Client: The target is a four helix bundle protein from a Phycisphaeraceae bacterium.

Target sequence: MPLDASYKKLPACRTSMRLASAVYALTRHFPDDEKSGLSATLKRSAAALPTRLAESHQAADPDGSARAIDGAQTALRELGAYLDVAQRLRMTSRWRFRAARRQADKLADRLGAMVDRLSEADAERIS

Starting antibody Fv, numbered sequentially along each chain: VH: QVQLVESGGGVVQPGRSLRLSCAASGFTFSDTDMHWVRQAPGKGLEWVALIRSDGSKKYYSDSVKGRFTISRDNSKNTLYLQLKSLRPDDTAVYYCVGTKKLGFSEAFAHWGQGTLVTVSS VL: DIQMTQSPSSLSASIGDRVTITCRASRHVARRLNWYQHKPGRAPKLLIYEADNLHAGVPSRFSGSGSGTDFTFTISSLQPEDFATYYCQQTRSALSAFGGGTKVDIK

Predicted structure:
Amino acid sequence: MPLDASYKKLPACRTSMRLASAVYALTRHFPDDEKSGLSATLKRSAAALPTRLAESHQAADPDGSARAIDGAQTALRELGAYLDVAQRLRMTSRWRFRAARRQADKLADRLGAMVDRLSEADAERIS
Amino acid sequence: QVQLVESGGGVVQPGRSLRLSCAASGFTFSDTDMHWVRQAPGKGLEWVALIRSDGSKKYYSDSVKGRFTISRDNSKNTLYLQLKSLRPDDTAVYYCVGTKKLGFSEAFAHWGQGTLVTVSS
Amino acid sequence: DIQMTQSPSSLSASIGDRVTITCRASRHVARRLNWYQHKPGRAPKLLIYEADNLHAGVPSRFSGSGSGTDFTFTISSLQPEDFATYYCQQTRSALSAFGGGTKVDIK
């Protein structure tokens, strides 16, 4: 069987790709002396999100799905914190952060919807 | 300012029915999942029931399933709990609870002051 | 069902003490664990959401930690207004559940 690529069509996966693109675009405007520091950390955090969502899609059981979604939410929270630090330190102009924050907020909503579906599946399986 | 006001509590005999109401204001009720939580005298908090914001899904604890019915009227910003076949161990303060999205999930952020239901002969 | 085991069931402490309460879930709940304060005759109050996030208006002496199955709630310096019963709650399942509660009394 070919590797299943259907996770790429998931709304959360598409949003995570847009978020990663927005973070990479944002960090190009950071000072050069931050390219290996905060810039690299932001890019690494953003790039991990699609991978964690792929893991959630392929998980064999609800506990595996829950761990993968938790991993994605943790990574998103960390990315949000790093964006806050970068903005407070004025790594670039404030308006340049808007695209990344918009996609992060949208991904948070998408992950919340995935959690809701998992919680209902747990409740319906037990009952 | 968020307010949840329960009403309809009282003293009833075992086997009887009672209907609790919860009037909601200060938030968008139709976007909010709603719960009932109760506390029997000398006991801890017990989750009772959930209704999704659009009324599409309802969930009950095993202790009340088949006897209690949760419902809502979004046009009146009102949550209901129909309690049937009441037993003495249903005696409790019943709280109306609204969720708020905090972080990536929903928390029980909005609580009423509760209404007392006493089931006694 | 996901069961919550909370300990201790009660404790006595002096004003200024550090108070620690634990909560264990029977299944992995990720960070879907909240903490509440409940005083007699009043509505329960949300203190901590998603394991370690302080709800708006909650004093910084309250904190939470943990993920998965083991969670801790801490009051760093107990104040007179902190006499209450504290509850953990899992929200991973639509069939939510509270821990049994921890009553905190002044010594």

Consultant: Every structure and binding verdict here is computed, and none is measured.

Client: The first mutant takes LC arginine 27 to aspartate. How does it fare?

Consultant: It ranks worse than the start. LC Arg27 forms salt bridges with target Asp63 and Asp122, despite lying near target Arg125. The mutant has no reliable pose, but an acid facing those aspartates would probably be repelled.

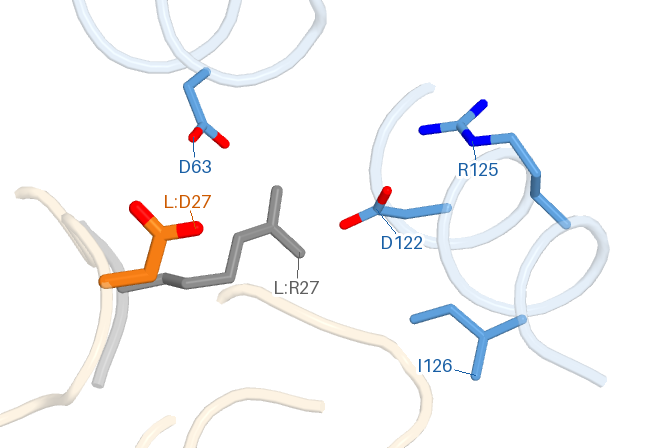
LC arginine 27 to aspartate, with the old side chain gray, the new one orange, and target Asp63, Asp122 and Arg125 blue. Here and below, any dashes link polar atoms that lie close in one sampled model; only those that persist from model to model count as bonds in the text.

Client: What about LC alanine 94 to valine?

Consultant: That is predicted to be beneficial, and it becomes the best design so far. Valine keeps alanine's backbone hydrogen bond to target Ser119 and adds packing against Ser119 and Glu120. That closer fit seems to outweigh losses elsewhere, including the salt bridge from HC Lys57 to target Glu124.

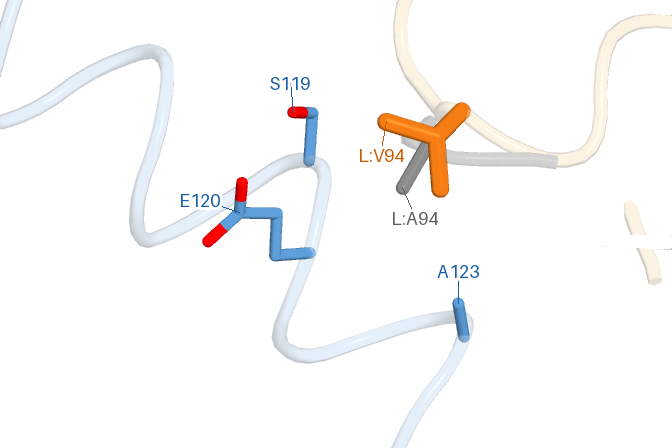
LC alanine 94 to valine, beside target Ser119, Glu120 and Ala123.

Client: And taking that LC valine 94 to threonine?

Consultant: The model makes it far less likely to bind, and cannot place it with confidence. Threonine has nearly valine's shape but trades a methyl for a hydroxyl, so the spot against target Ser119 and Glu120 may favor a nonpolar group.

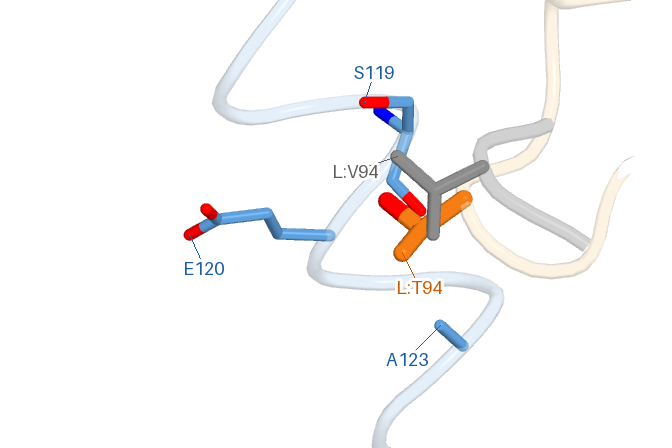
LC valine 94 to threonine, with target Ser119, Glu120 and Ala123.

Client: Next door, with LC Val94 kept, what does LC serine 93 to lysine do?

Consultant: It is predicted to be severely damaging. The serine only grazes target Ser119, Asp122 and Ala123, and no dependable pose emerges for lysine. Perhaps a long side chain crowds this loop, even with an acid nearby.

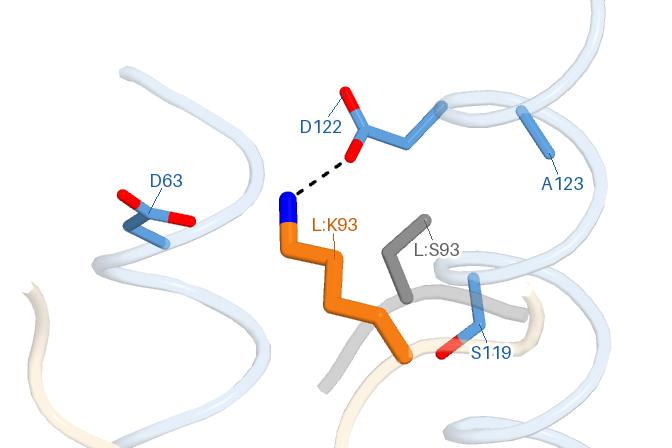
LC serine 93 to lysine, near target Ser119, Asp122 and Ala123.

Client: How about LC valine 94 to tyrosine?

Consultant: Expect a weaker binder than the valine design. Its pose is uncertain, though the ring may be too bulky for the place valine fills against target Ser119 and Glu120. Valine stays.

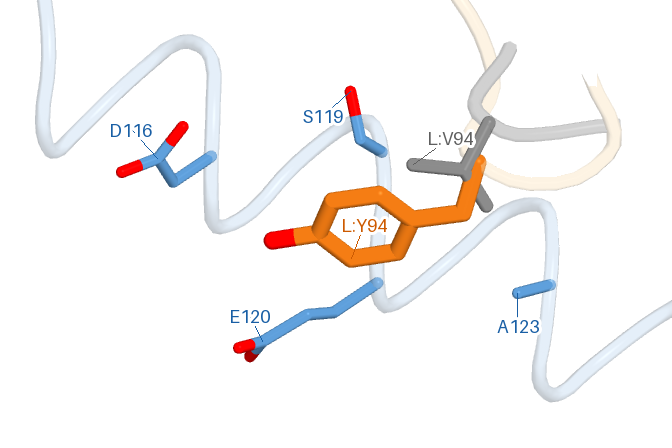
LC valine 94 to tyrosine, among target Asp116, Ser119, Glu120 and Ala123.

Client: What happens with LC alanine 30 to isoleucine?

Consultant: This mutant ranks better and is carried forward. Alanine packs only against target Asp70, whereas isoleucine also reaches Ala66 and Val115. LC Arg32 gives up a hydrogen bond to target Gln73 but gains packing on Val115. Covering this nonpolar patch plausibly accounts for the improvement.

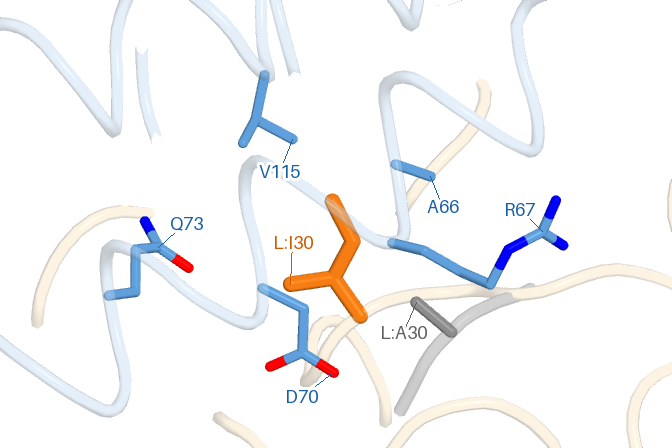
LC alanine 30 to isoleucine, facing target Ala66, Asp70 and Val115.

Client: On that design, what of LC serine 93 to asparagine?

Consultant: It is predicted to be deleterious. Serine brushes target Ser119, and asparagine merely brushes Ser119 and Asp122. LC Arg92 and Val94 even gain hydrogen bonds involving backbone at target Ser119, so the contacts don't explain the decline.

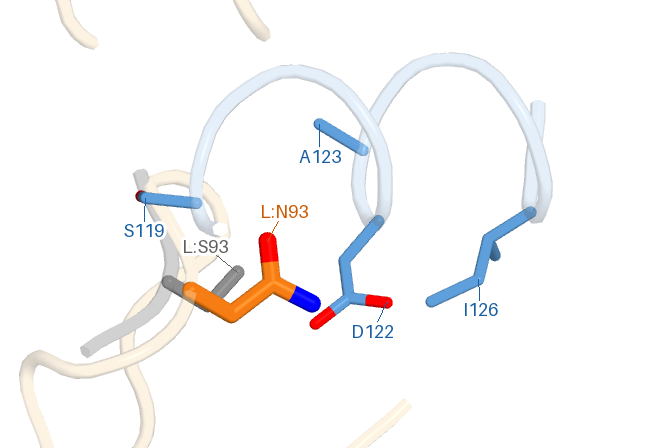
LC serine 93 to asparagine, next to target Ser119 and Asp122.

Client: In the heavy chain, how does HC lysine 101 to arginine compare?

Consultant: By the model it is more likely to bind, making it the best design so far. The lysine pairs with target Asp109 in the starting design but has no stable partner by this stage. Arginine forms a salt bridge with target Asp116, perhaps through its longer reach and broad charged tip. LC Arg32 also gains a hydrogen bond to the backbone of target Gly112.

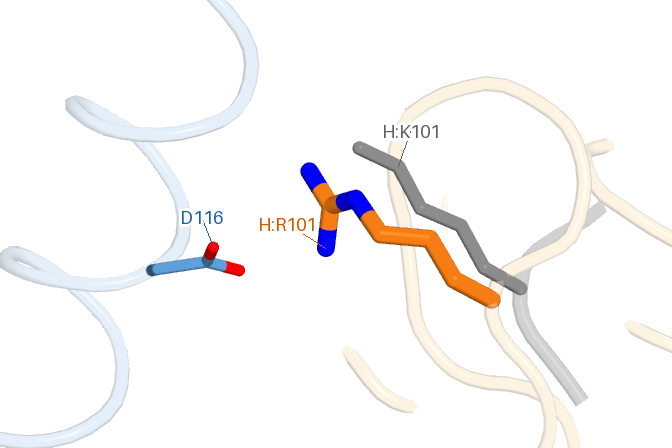
HC lysine 101 to arginine, with target Asp116.

Client: And HC arginine 101 to tyrosine?

Consultant: That ranks worse, so arginine stays. The salt bridge to target Asp116 gives way to a glancing contact. Together with the lysine result, this suggests the position needs a positive charge that actually reaches the acid.

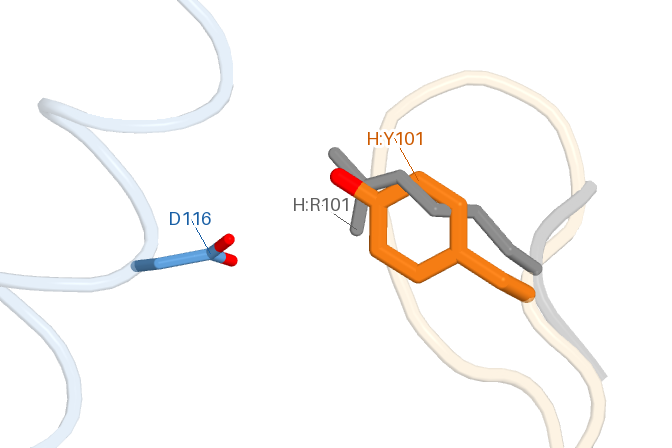
HC arginine 101 to tyrosine, opposite target Asp116.

Client: What is the call on LC histidine 28 to alanine?

Consultant: It is expected to be a much weaker binder. Histidine rests against target Ala66, Arg67 and Asp70 and hydrogen bonds to Asp70, while alanine hardly reaches Arg67. The antibody shifts, gaining contacts around target Gln73 but losing the bridge from HC Arg101 to target Asp116. The ring appears to anchor the pose.

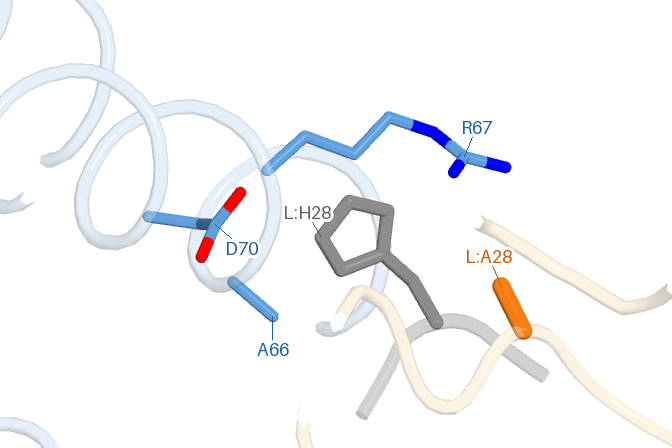
LC histidine 28 to alanine, against target Ala66, Arg67 and Asp70.

Client: How does HC tyrosine 59 to lysine come out?

Consultant: The replacement is predicted to be strongly deleterious. Tyrosine lies against target Ala123, whereas lysine hydrogen bonds to target Ser127 instead, and LC Val94 loses its packing on target Ser119. A flexible polar contact is probably a poor substitute for a ring covering a methyl group.

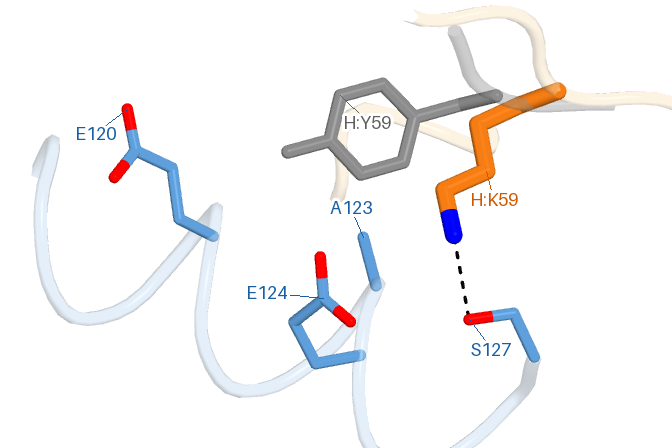
HC tyrosine 59 to lysine, near target Ala123 and Ser127.

Client: What about LC arginine 92 to asparagine?

Consultant: It ranks far worse. Arginine forms salt bridges with target Asp63 and Asp122, but short, neutral asparagine only skims target Ser119. The pose moves, and LC Arg27 loses its own bridge to target Asp63. These arginines seem to hold the acidic patch together as a pair.

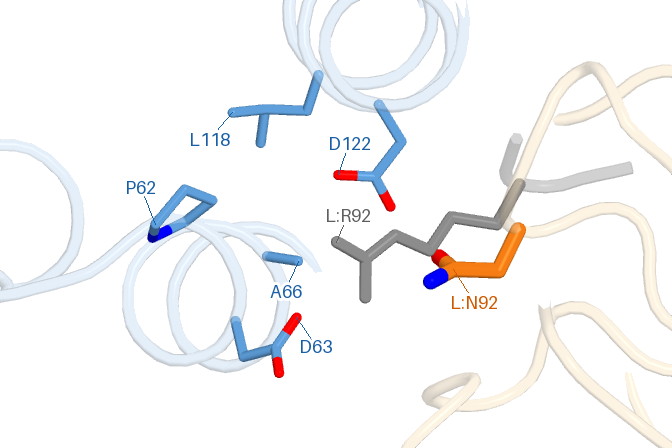
LC arginine 92 to asparagine, with target Asp63 and Asp122.

Client: And HC phenylalanine 104 to glutamine?

Consultant: That is predicted to be advantageous, and it takes over as the best design so far. Phenylalanine packs against target Ala108 and Asp109, glutamine against Ala108 and Gly112. A slimmer, polar side chain may sit more comfortably on this helix, though so modest a change in contacts leaves the reason unclear.

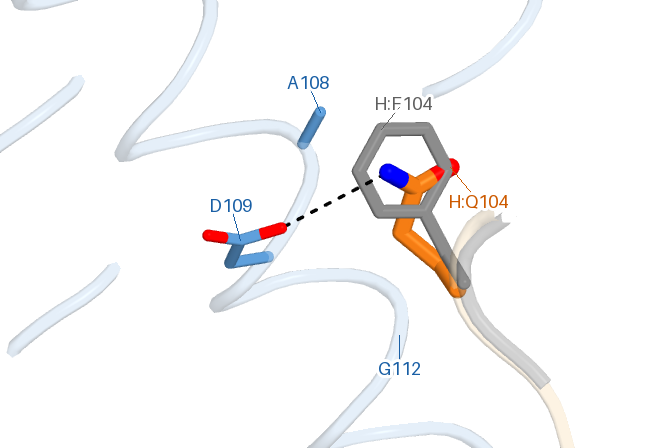
HC phenylalanine 104 to glutamine, beside target Ala108, Asp109 and Gly112.

Client: What does LC isoleucine 30 to lysine do?

Consultant: It leaves the design much less likely to bind, by the model. Isoleucine nestles against target Ala66, Asp70 and Val115, and the mutant has no trustworthy pose. Burying a charge on the nonpolar part of that patch presumably costs more than Asp70 could repay.

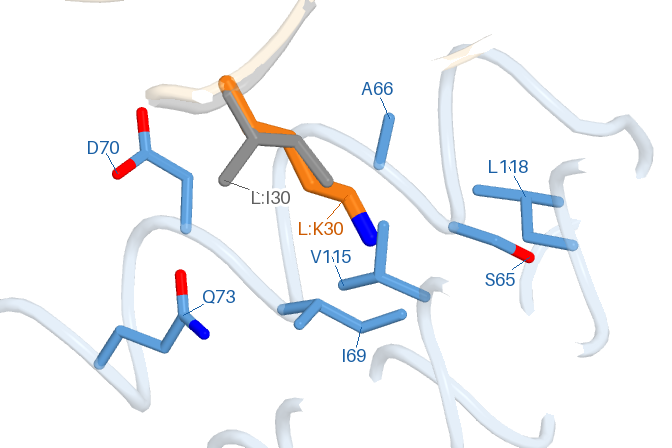
LC isoleucine 30 to lysine, laid onto the earlier design's pose, with target Ala66, Asp70 and Val115.

Client: How does LC arginine 32 to tryptophan fare?

Consultant: It is predicted to be highly damaging. Arginine hydrogen bonds to the backbone of target Gly112, packs on Val115 and forms a salt bridge with Asp116. Tryptophan packs against target Ala66, Val115 and Leu118 but drops those polar links, and LC His28 loses its hydrogen bond to target Asp70. Extra hydrophobic contact apparently cannot compensate.

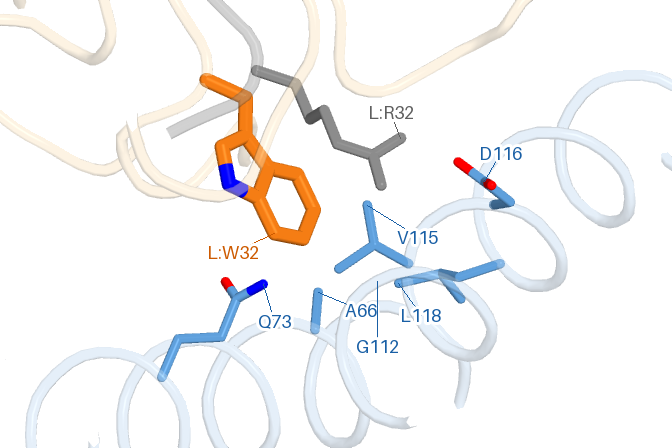
LC arginine 32 to tryptophan, among target Ala66, Gly112, Val115, Asp116 and Leu118.

Client: Which design is best overall?

Consultant: The one combining LC alanine 94 to valine, LC alanine 30 to isoleucine, HC lysine 101 to arginine and HC phenylalanine 104 to glutamine. It ranks far better than the start, and its interface is predicted with confidence.

Final sequence: VH: QVQLVESGGGVVQPGRSLRLSCAASGFTFSDTDMHWVRQAPGKGLEWVALIRSDGSKKYYSDSVKGRFTISRDNSKNTLYLQLKSLRPDDTAVYYCVGTKRLGQSEAFAHWGQGTLVTVSS VL: DIQMTQSPSSLSASIGDRVTITCRASRHVIRRLNWYQHKPGRAPKLLIYEADNLHAGVPSRFSGSGSGTDFTFTISSLQPEDFATYYCQQTRSVLSAFGGGTKVDIK

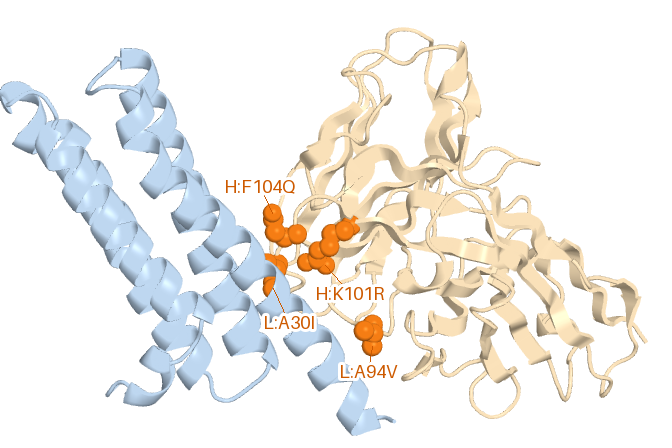
The final complex, target pale blue and binder pale orange, with side chains that differ from the start as orange spheres.

Client: So what does this target want from a binder?

Consultant: The predictions favor positive charges placed to meet its acids: LC Arg27 and Arg92 at target Asp63 and Asp122, and LC Arg32 and HC Arg101 at target Asp116. HC Arg52 and Lys57 likewise meet target Glu120, with Lys57 also reaching Glu124, though neither is varied here.

They also favor a snug fit along the helices. That means branched nonpolar side chains at LC 30, over target Ala66 and Val115, and at LC 94, against target Ser119. It also means histidine at LC 28 for target Asp70, tyrosine at HC 59 over target Ala123, and glutamine at HC 104 against target Ala108 and Gly112.

They argue against replacing those arginines with acidic or neutral residues, stripping the rings from LC 28 or HC 59, enlarging LC Ser93, or putting a hydroxyl or a bulky ring at LC 94. Nor is positive charge welcome everywhere on this acidic face: lysine ranks far worse at LC 30, LC 93 and HC 59.